The target was an aspartyl protease from an unclassified Acidobacteriota, and its binding site posed a mixed chemical problem. Greasy residues (Leu20, Leu55, Leu58, Pro85, Val86) lay beside charged ones (Glu87, Glu105, Lys83) and small polar ones (Ser56, Thr102), so a binder had to cover oily surface while also answering charge. The binder was a nanobody, numbered sequentially along its chain. All structures and outcomes here were computed, and no measurement of binding stands behind them.

Target sequence: MKAGVPAMGMFEVKVKLASLTAPGRTEEVSLLVDTGATLSWIPREVLQKLGVTALSRLPFSLADGRRLERDVTAVLVTFDGRKAPVEVAFGEPGEEAVLGATALEGLGFMVEPVAKKLIPRDLLAL

Starting nanobody sequence: QVQLVETGGGLVQAGGSLRLSCAASGRTFSLRIMAWFRQAPGTEREFVALISIQGRTLYADSVKGRFVISRDNDKNMAYLQMNSLKSEDTAIYYCGAAVVRRSSGRIHLSNYFYWGQGTQVTVSS

Predicted complex (target, then binder):
Amino acid sequence: MKAGVPAMGMFEVKVKLASLTAPGRTEEVSLLVDTGATLSWIPREVLQKLGVTALSRLPFSLADGRRLERDVTAVLVTFDGRKAPVEVAFGEPGEEAVLGATALEGLGFMVEPVAKKLIPRDLLAL
Amino acid sequence: QVQLVETGGGLVQAGGSLRLSCAASGRTFSLRIMAWFRQAPGTEREFVALISIQGRTLYADSVKGRFVISRDNDKNMAYLQMNSLKSEDTAIYYCGAAVVRRSSGRIHLSNYFYWGQGTQVTVSS
Repeated sequence: MKAGVPAMGMFEVKVKLASLTAPGRTEEVSLLVDTGATLSWIPREVLQKLGVTALSRLPFSLADGRRLERDVTAVLVTFDGRKAPVEVAFGEPGEEAVLGATALEGLGFMVEPVAKKLIPRDLLAL
Repeated sequence: QVQLVETGGGLVQAGGSLRLSCAASGRTFSLRIMAWFRQAPGTEREFVALISIQGRTLYADSVKGRFVISRDNDKNMAYLQMNSLKSEDTAIYYCGAAVVRRSSGRIHLSNYFYWGQGTQVTVSS
């Protein structure tokens, strides 16, 4: 989805990111919820402010078939009282900042696209 | 599906040492990151140490210089050598892993959601 005009069911959430080694170092960031992205993509400048460094470099295939490599690291993500360590990719300028599938799984949320919000998985069992 | 099993916990006097092991098993996978977290009663689970598949390590400030994480990629094992133990290190220690599933040369990532059941470490004075 190109940035700038949200479709039905698209929405952003504000999350808190923290350094694993210094969890008092935190940054808030708005991320587009994207279950089609395996990893969350976090703006490089946000990760730099946290003082985190890359742990690995991975190849990715974009939706248009292009291939690229990106640095990957791990951070703590907090949303709505739930916290989890997740792997994230360093996003470059012009790339969408997204909350991906592995972060949603780690936090225990599902997407409710009509209400444009995240729902705890345990509540959906009702 | 990946299963993680921690071993090596127990009771130890302050100043002593323990070595924790984490064994990963399951269907076709590679472990990108292996990590140790811990949780004391009435607290949130907190980060202890991690090691990437390339051998890069990170440590919580509270354990740096005392704990050493290592891994054996061929055996899908991670180890946490805990030295100079303090009463504050008393907790359940959990192994966590970020897993890459390999399928036809493609890589599928997962989060740290794969956790072991934990092993108790108790440090007495």

In the starting model, the binder's Arg32, in the first binding loop (CDR1), paired with the target's Glu87, hydrogen-bonded to Ser56 and lay against Leu58. In CDR2, Leu50 and Leu58 covered the target's Leu55, and Arg56 hydrogen-bonded to the backbone of Ala54. CDR3 reached Thr38, Thr102, Pro85 and Val86, while framework residue Glu44 paired with the target's Lys83. Each step edited the parent sequence, meaning the best design so far.

The first step made two edits in CDR3, p.Asn111Gln and p.Tyr112Val. The pair ranked about the same as the parent sequence, which was kept. Gln111 still touched the target's Thr102, as Asn111 had. Val112 gave up Tyr112's contacts with Pro85 and Val86 and rested on Glu105 instead. One set of contacts probably made up for the other.

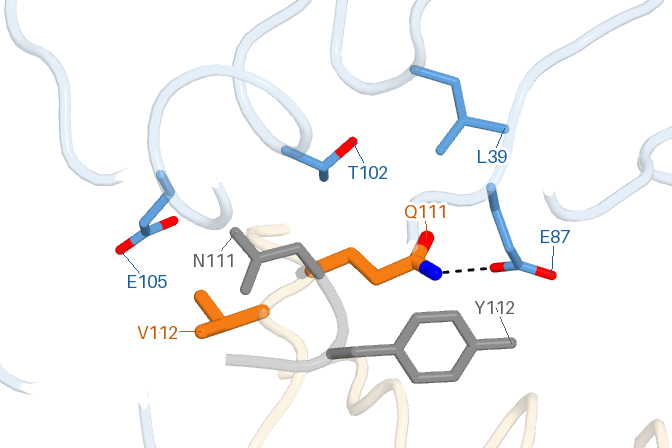
p.Tyr112Val and p.Asn111Gln, old side chains gray and new ones orange, near the target's Leu39, Glu87, Thr102 and Glu105 in blue. Only one of the repeated predictions is pictured each time, with dashes for its possible hydrogen bonds; the description keeps to bonds found in a majority of the models.

Next came p.Ile33Ala in CDR1 with p.Leu58Tyr in CDR2. The calculation disfavored the pair, and neither edit was kept. In the parent sequence, Ile33 had lain against the target's Glu87, and Leu58 against Thr21 and Leu55. The variant's pose could not be trusted, so its new contacts are unknown. Ala33 had less surface to offer, which may have contributed, but the two edits were not separated.

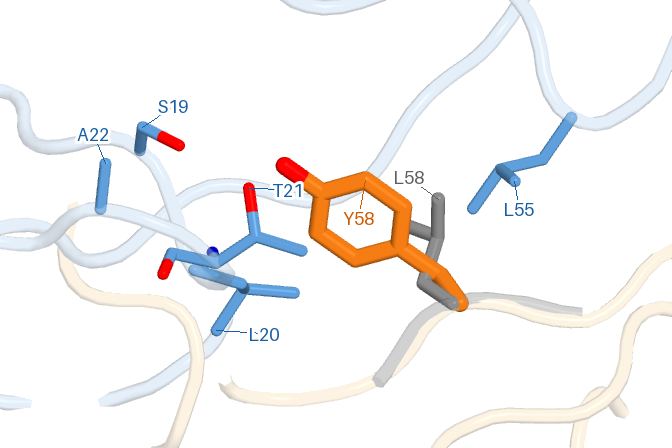
p.Leu58Tyr, with the variant laid onto the earlier pose, near the target's Ser19, Leu20, Thr21, Ala22 and Leu55.

The following step paired p.Asn111Ser with p.Phe113Asp, both in CDR3. By the model, this variant was far less likely to bind, and the parent sequence stood. Asn111 had touched the target's Thr102, whereas Phe113 had made no steady contact. No dependable pose came back. Asp113 brought negative charge to a site that already held Glu87 and Glu105, a plausible source of repulsion, though Ser111 could not be cleared.

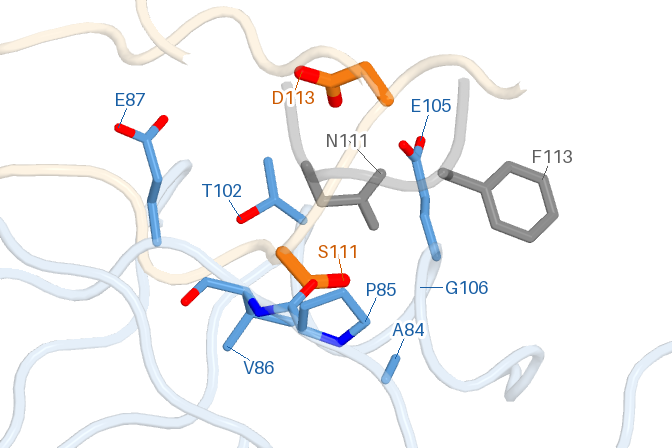
p.Asn111Ser and p.Phe113Asp, with the variant laid onto the earlier pose, near the target's Pro85, Glu87, Thr102 and Glu105.

Then p.Phe113Asp was tried with a different partner, p.Ala98Tyr, at the start of CDR3. This pair also ranked far worse and was dropped. Ala98 had only grazed the target's Glu87, and the model gave no reliable picture of what Tyr98 did. Asp113 was common to both failures, so its charge remained a suspect, but Tyr98 had not been tested alone.

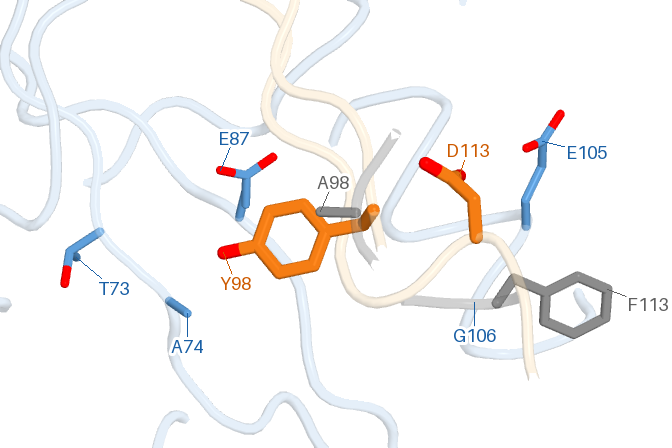
p.Ala98Tyr and p.Phe113Asp, with the variant laid onto the earlier pose, near the target's Thr73, Ala74, Glu87 and Glu105.

Attention moved to p.Arg32Tyr in CDR1, joined by p.Tyr112His in CDR3. The calculation strongly disfavored them, and the parent sequence was unchanged. Arg32 had held the salt bridge to the target's Glu87 and the hydrogen bond to Ser56, and Tyr112 had covered Pro85 and Val86. The new pose was too uncertain to read. Tyr32 carried no positive charge for Glu87, a likely part of the loss.

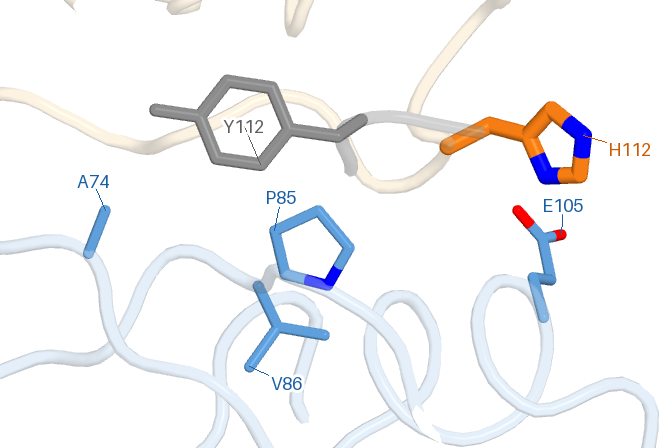
p.Tyr112His, with the variant laid onto the earlier pose, near the target's Ala74, Pro85, Val86 and Glu105.

A single edit, p.Arg32Lys, then asked whether positive charge alone would do at that position. It ranked far worse and was not carried forward. Arg32's contacts with the target's Ser56, Leu58 and Glu87 could not be traced in the variant, whose pose was unreliable. Lys32 kept the charge but had fewer groups able to hydrogen-bond, so the model seemed to need more than charge here.

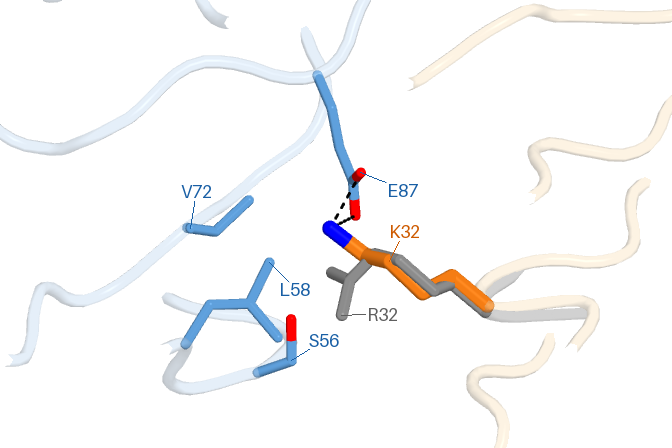
p.Arg32Lys, near the target's Ser56, Leu58, Val72 and Glu87.

The next pair enlarged one side chain and made another more polar: p.Leu50Phe in CDR2 and p.Phe113Tyr in CDR3. The variant was far less likely to bind, by the model, so neither edit stayed. Leu50 had covered the target's Leu55, while Phe113 still had no steady partner. Without a trustworthy pose, the contacts did not show which edit did the harm.

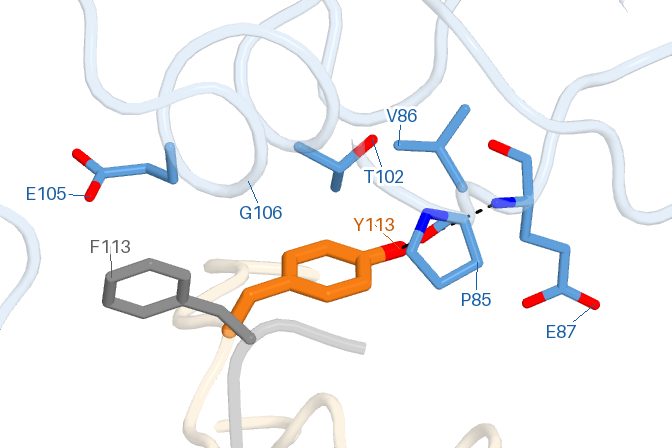
p.Phe113Tyr, near the target's Pro85, Val86, Glu87, Thr102 and Glu105.

Now p.Asn111Ser was tested by itself. It ranked better, and Ser111 entered the parent sequence. Both Asn111 and Ser111 touched the target's Thr102, so the contacts did not explain the gain. The result did show that Ser111 was no handicap alone, which shifted suspicion for the earlier failure toward Asp113 or the combination.

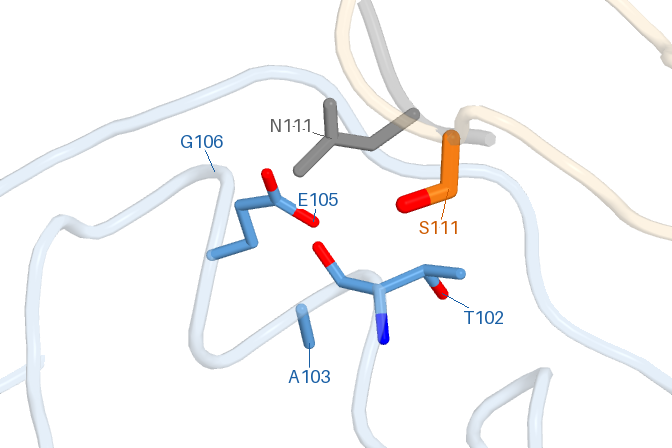
p.Asn111Ser, near the target's Thr102, Ala103, Glu105 and Gly106.

Position 111 changed again, to p.Ser111Gln, together with p.Ser52Phe in CDR2. The calculation strongly disfavored this pair, and Ser111 was retained. Ser52 had merely brushed the target's Leu55, and Ser111 had touched Thr102. The variant's contacts could not be modelled with confidence. Phe52 was much bulkier than Ser52 and may have fitted poorly, but Gln111 shared the blame.

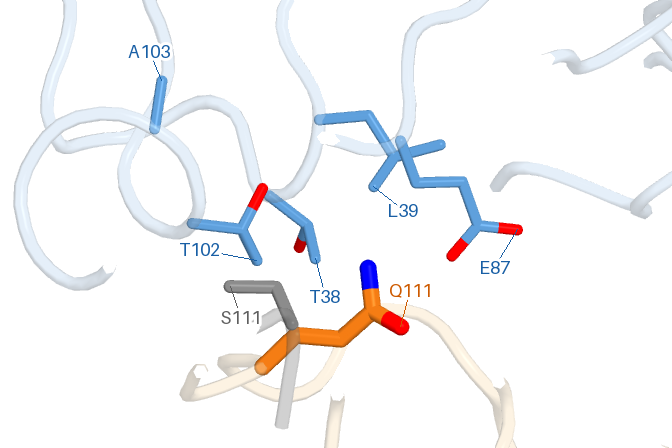
p.Ser111Gln, near the target's Thr38, Leu39, Glu87, Thr102 and Ala103.

Two further edits followed, p.Ile53Asp in CDR2 and p.Ala98Trp in CDR3. Together they ranked far better, and both joined the parent sequence. Trp98 now lay across the target's Ala74, Pro85 and Glu87, where Ala98 had only grazed Glu87. Asp53 came just within reach of Ser56. Elsewhere, Arg101 formed a salt bridge with Glu105 and Phe37 reached Leu20, while Ile33 lost Glu87 and Ser111 lost Thr102. Trp98's broad aromatic surface probably helped, although Asp53 was not tested apart from it.

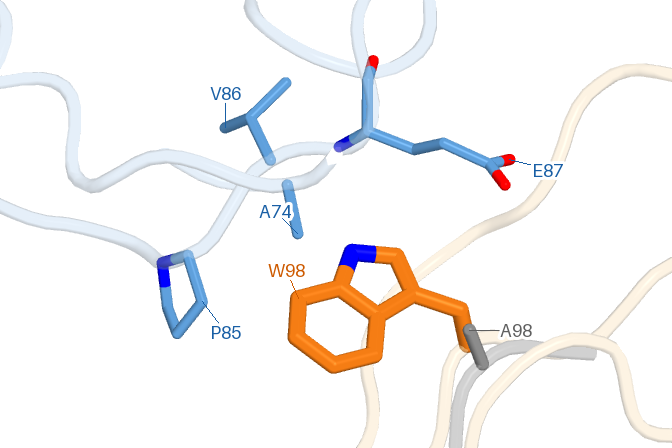
p.Ala98Trp, near the target's Ala74, Pro85, Val86 and Glu87.

The new Trp was then cut back with p.Trp98Leu, alongside p.Arg56Gly in CDR2. This variant was far less likely to bind, by the model, and both edits were rejected. Leu98 kept only Glu87 of Trp98's three target contacts. Gly56 lost Arg56's hydrogen bond to the backbone of Ala54 and most of its contact with Leu55. The whole pose shifted, and Arg101 lost its salt bridge to Glu105. Both positions gave up side-chain surface, a probable cause that could not be divided between them.

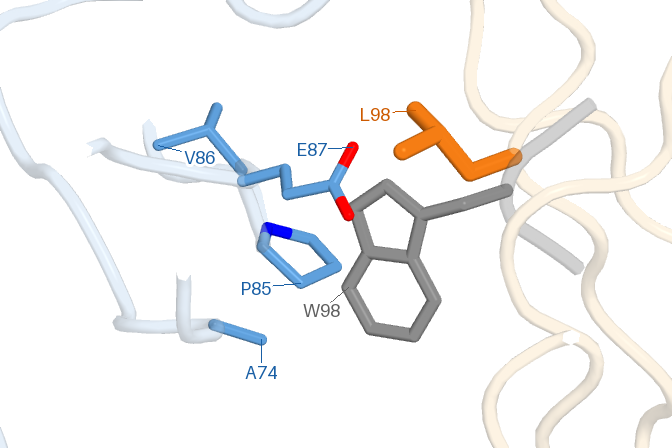
p.Trp98Leu, near the target's Ala74, Pro85, Val86 and Glu87.

Another aliphatic side chain was tried with p.Trp98Ile, this time beside p.Gln54Asp in CDR2. The pair ranked far worse, leaving the parent sequence as it was. Ile98, like Leu98, touched only the target's Glu87. Gln54 had lain on Ser56 and hydrogen-bonded to the backbone of Arg57, but Asp54 only skimmed Leu55. Smaller coverage at position 98 was again a likely factor, though Asp54 may have added to it.

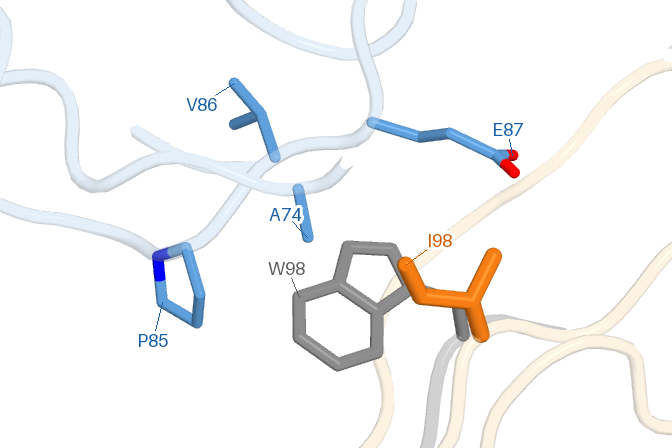
p.Trp98Ile, near the target's Ala74, Pro85, Val86 and Glu87.

With the parent sequence now different, p.Phe113Asp was tested alone. The calculation disfavored it, and Phe113 stayed. In this parent, Phe113 lay against the target's Pro85, while Asp113 only skirted Ala84, Pro85 and Gly106. Trp98 also lost Ala74 and Glu87, and Arg101 lost Glu105. A charged side chain was probably a poor substitute for a greasy one beside Pro85.

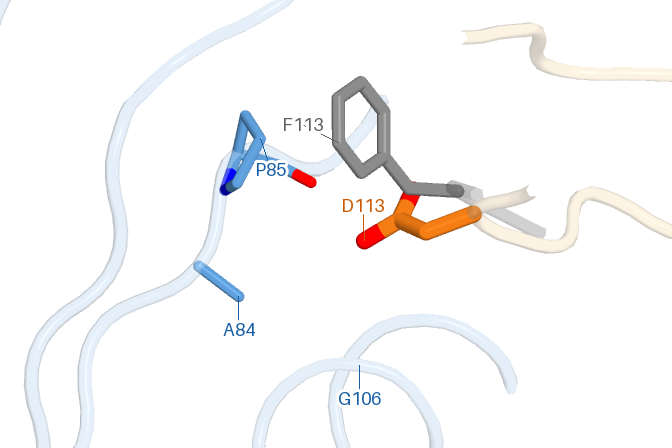
p.Phe113Asp, near the target's Ala84, Pro85 and Gly106.

The next pair was p.Gln54Gly in CDR2 and p.Tyr112Arg in CDR3. It ranked about level with the parent sequence and was not adopted. Gly54 lost Gln54's contacts with the target's Ser56 and Arg57. Arg112 exchanged Tyr112's contacts with Thr102 and Glu105 for a salt bridge to Glu105, but Arg101 lost its own bridge to that residue. One charge pair may simply have replaced another.

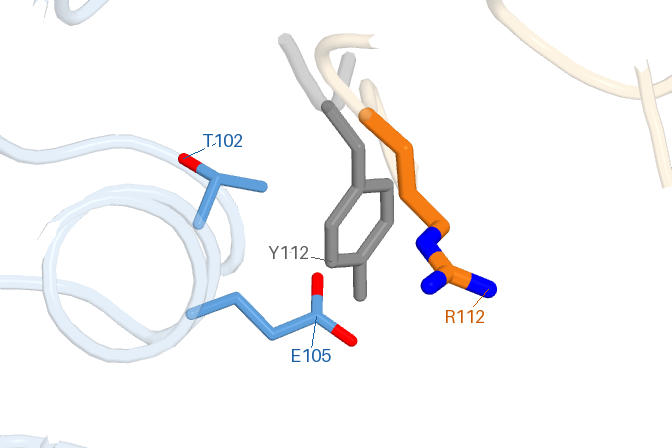
p.Tyr112Arg, near the target's Thr102 and Glu105.

In CDR1, p.Ile33Tyr was then combined with p.Gly55Asp in CDR2. This pair ranked better, and both edits were carried forward. Ile33 had touched only the target's Leu55. Tyr33 covered Leu55, Ser56, Ala74 and Glu87, and hydrogen-bonded to Glu87. Neither Gly55 nor Asp55 made steady contact, and Gln54 and Arg56 each lost some. Tyr33 offered both an aromatic ring and a polar group, which plausibly suited this mixed patch, but the edits were not separated.

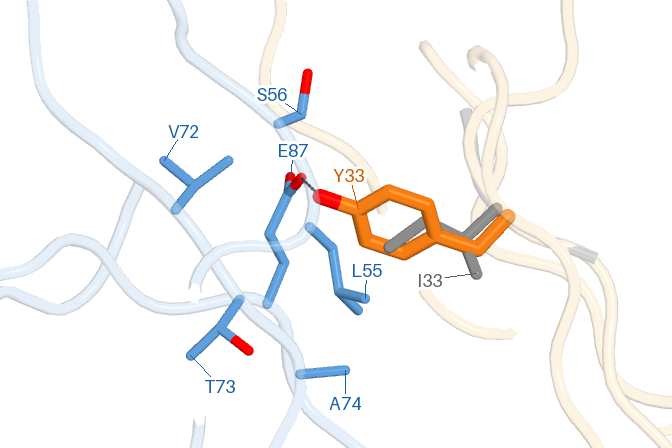
p.Ile33Tyr, near the target's Leu55, Ser56, Val72, Ala74 and Glu87.

Two polar edits came next, p.Ser52Arg in CDR2 and p.Ser110Asn in CDR3. The model found the variant about as likely to bind as its parent sequence, so they were set aside. Arg52 hydrogen-bonded to the backbone of the target's Leu55, and Asn110 stayed on Thr38 as Ser110 had. Meanwhile Tyr33 lost its packing on Ser56 and Ala74, which may have offset the new bond.

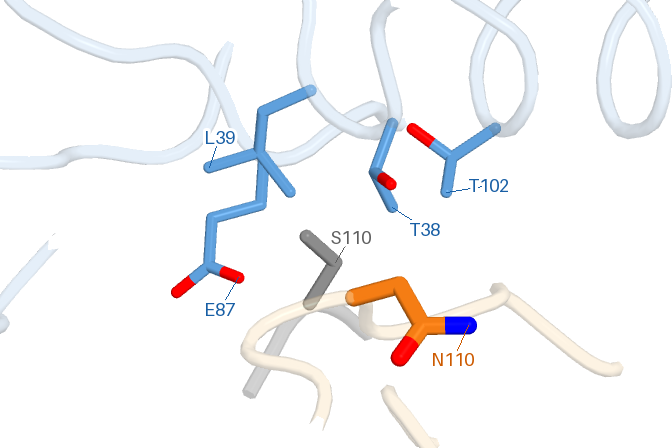
p.Ser110Asn, near the target's Thr38, Leu39, Glu87 and Thr102.

Finally, p.Leu109Ser and p.Tyr112Gly trimmed two CDR3 side chains. The calculation favored neither variant nor parent sequence, and the edits were not kept. Leu109 had scarcely met the target's Leu58, and Ser109 scarcely met Glu105. Gly112 kept only a trace of Tyr112's contact with Thr102. The salt bridge from Arg101 to Glu105 also went, yet Gln54 and Arg56 regained contacts with Ser56 and Leu55, perhaps balancing the account.

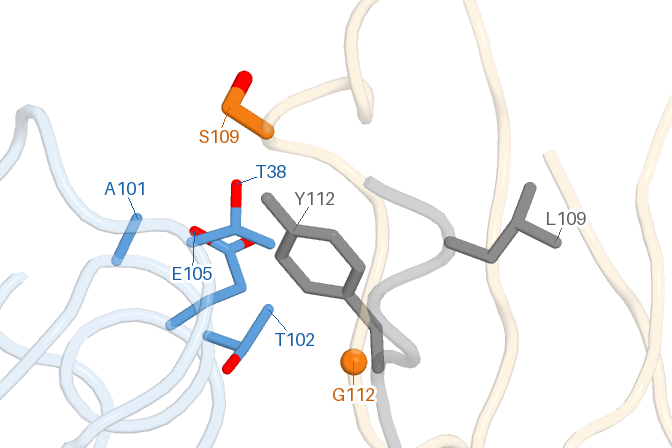
p.Tyr112Gly and p.Leu109Ser, near the target's Thr38, Ala101, Thr102 and Glu105.

The best design was therefore the parent sequence carrying Tyr33, Asp53, Asp55, Trp98 and Ser111, which ranked far better than the starting nanobody.

Final nanobody sequence: QVQLVETGGGLVQAGGSLRLSCAASGRTFSLRYMAWFRQAPGTEREFVALISDQDRTLYADSVKGRFVISRDNDKNMAYLQMNSLKSEDTAIYYCGAWVVRRSSGRIHLSSYFYWGQGTQVTVSS

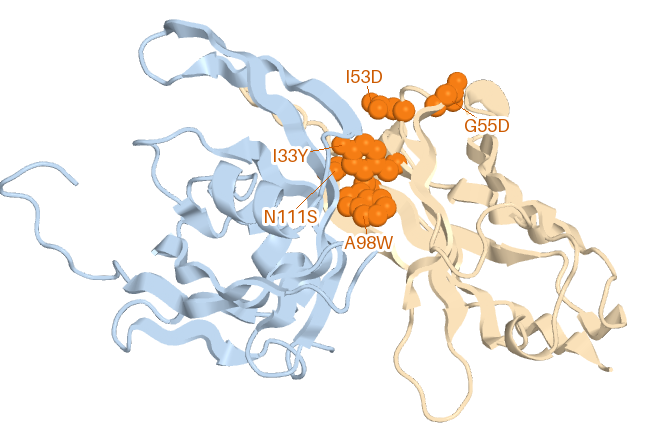
The whole final complex, target pale blue and binder pale orange, with the side chains that differ from the start as orange spheres.

What did this target want from a binder, as far as the predictions went? They favored Arg at binder position 32, facing the target's Glu87: Lys alone ranked far worse, and Tyr did too, alongside another edit. They favored a broad aromatic at 98 to cover Ala74 and Pro85. Trp arrived there with a large gain, and Leu and Ile with large losses, though always in company. Tyr at 33 looked suitable for reaching both Leu55 and Glu87, with the same reservation.

At 113, the predictions favored greasy Phe beside Pro85 and advised against Asp, which ranked worse even alone. Ser at 111 earned its place by itself, for reasons the contacts did not reveal. Position 112 seemed more forgiving, since Val, Arg and Gly each appeared in variants that ranked level. Leu50, Leu58 and Arg56 held contacts around Leu55 and Ala54, and edits there came only within losing pairs, so keeping them was the cautious choice. The framework contacts, including Glu44 with Lys83, were never tested. Above all, the predictions favored keeping Arg32 and the wide cover of Trp98, and avoiding negative charge at 113.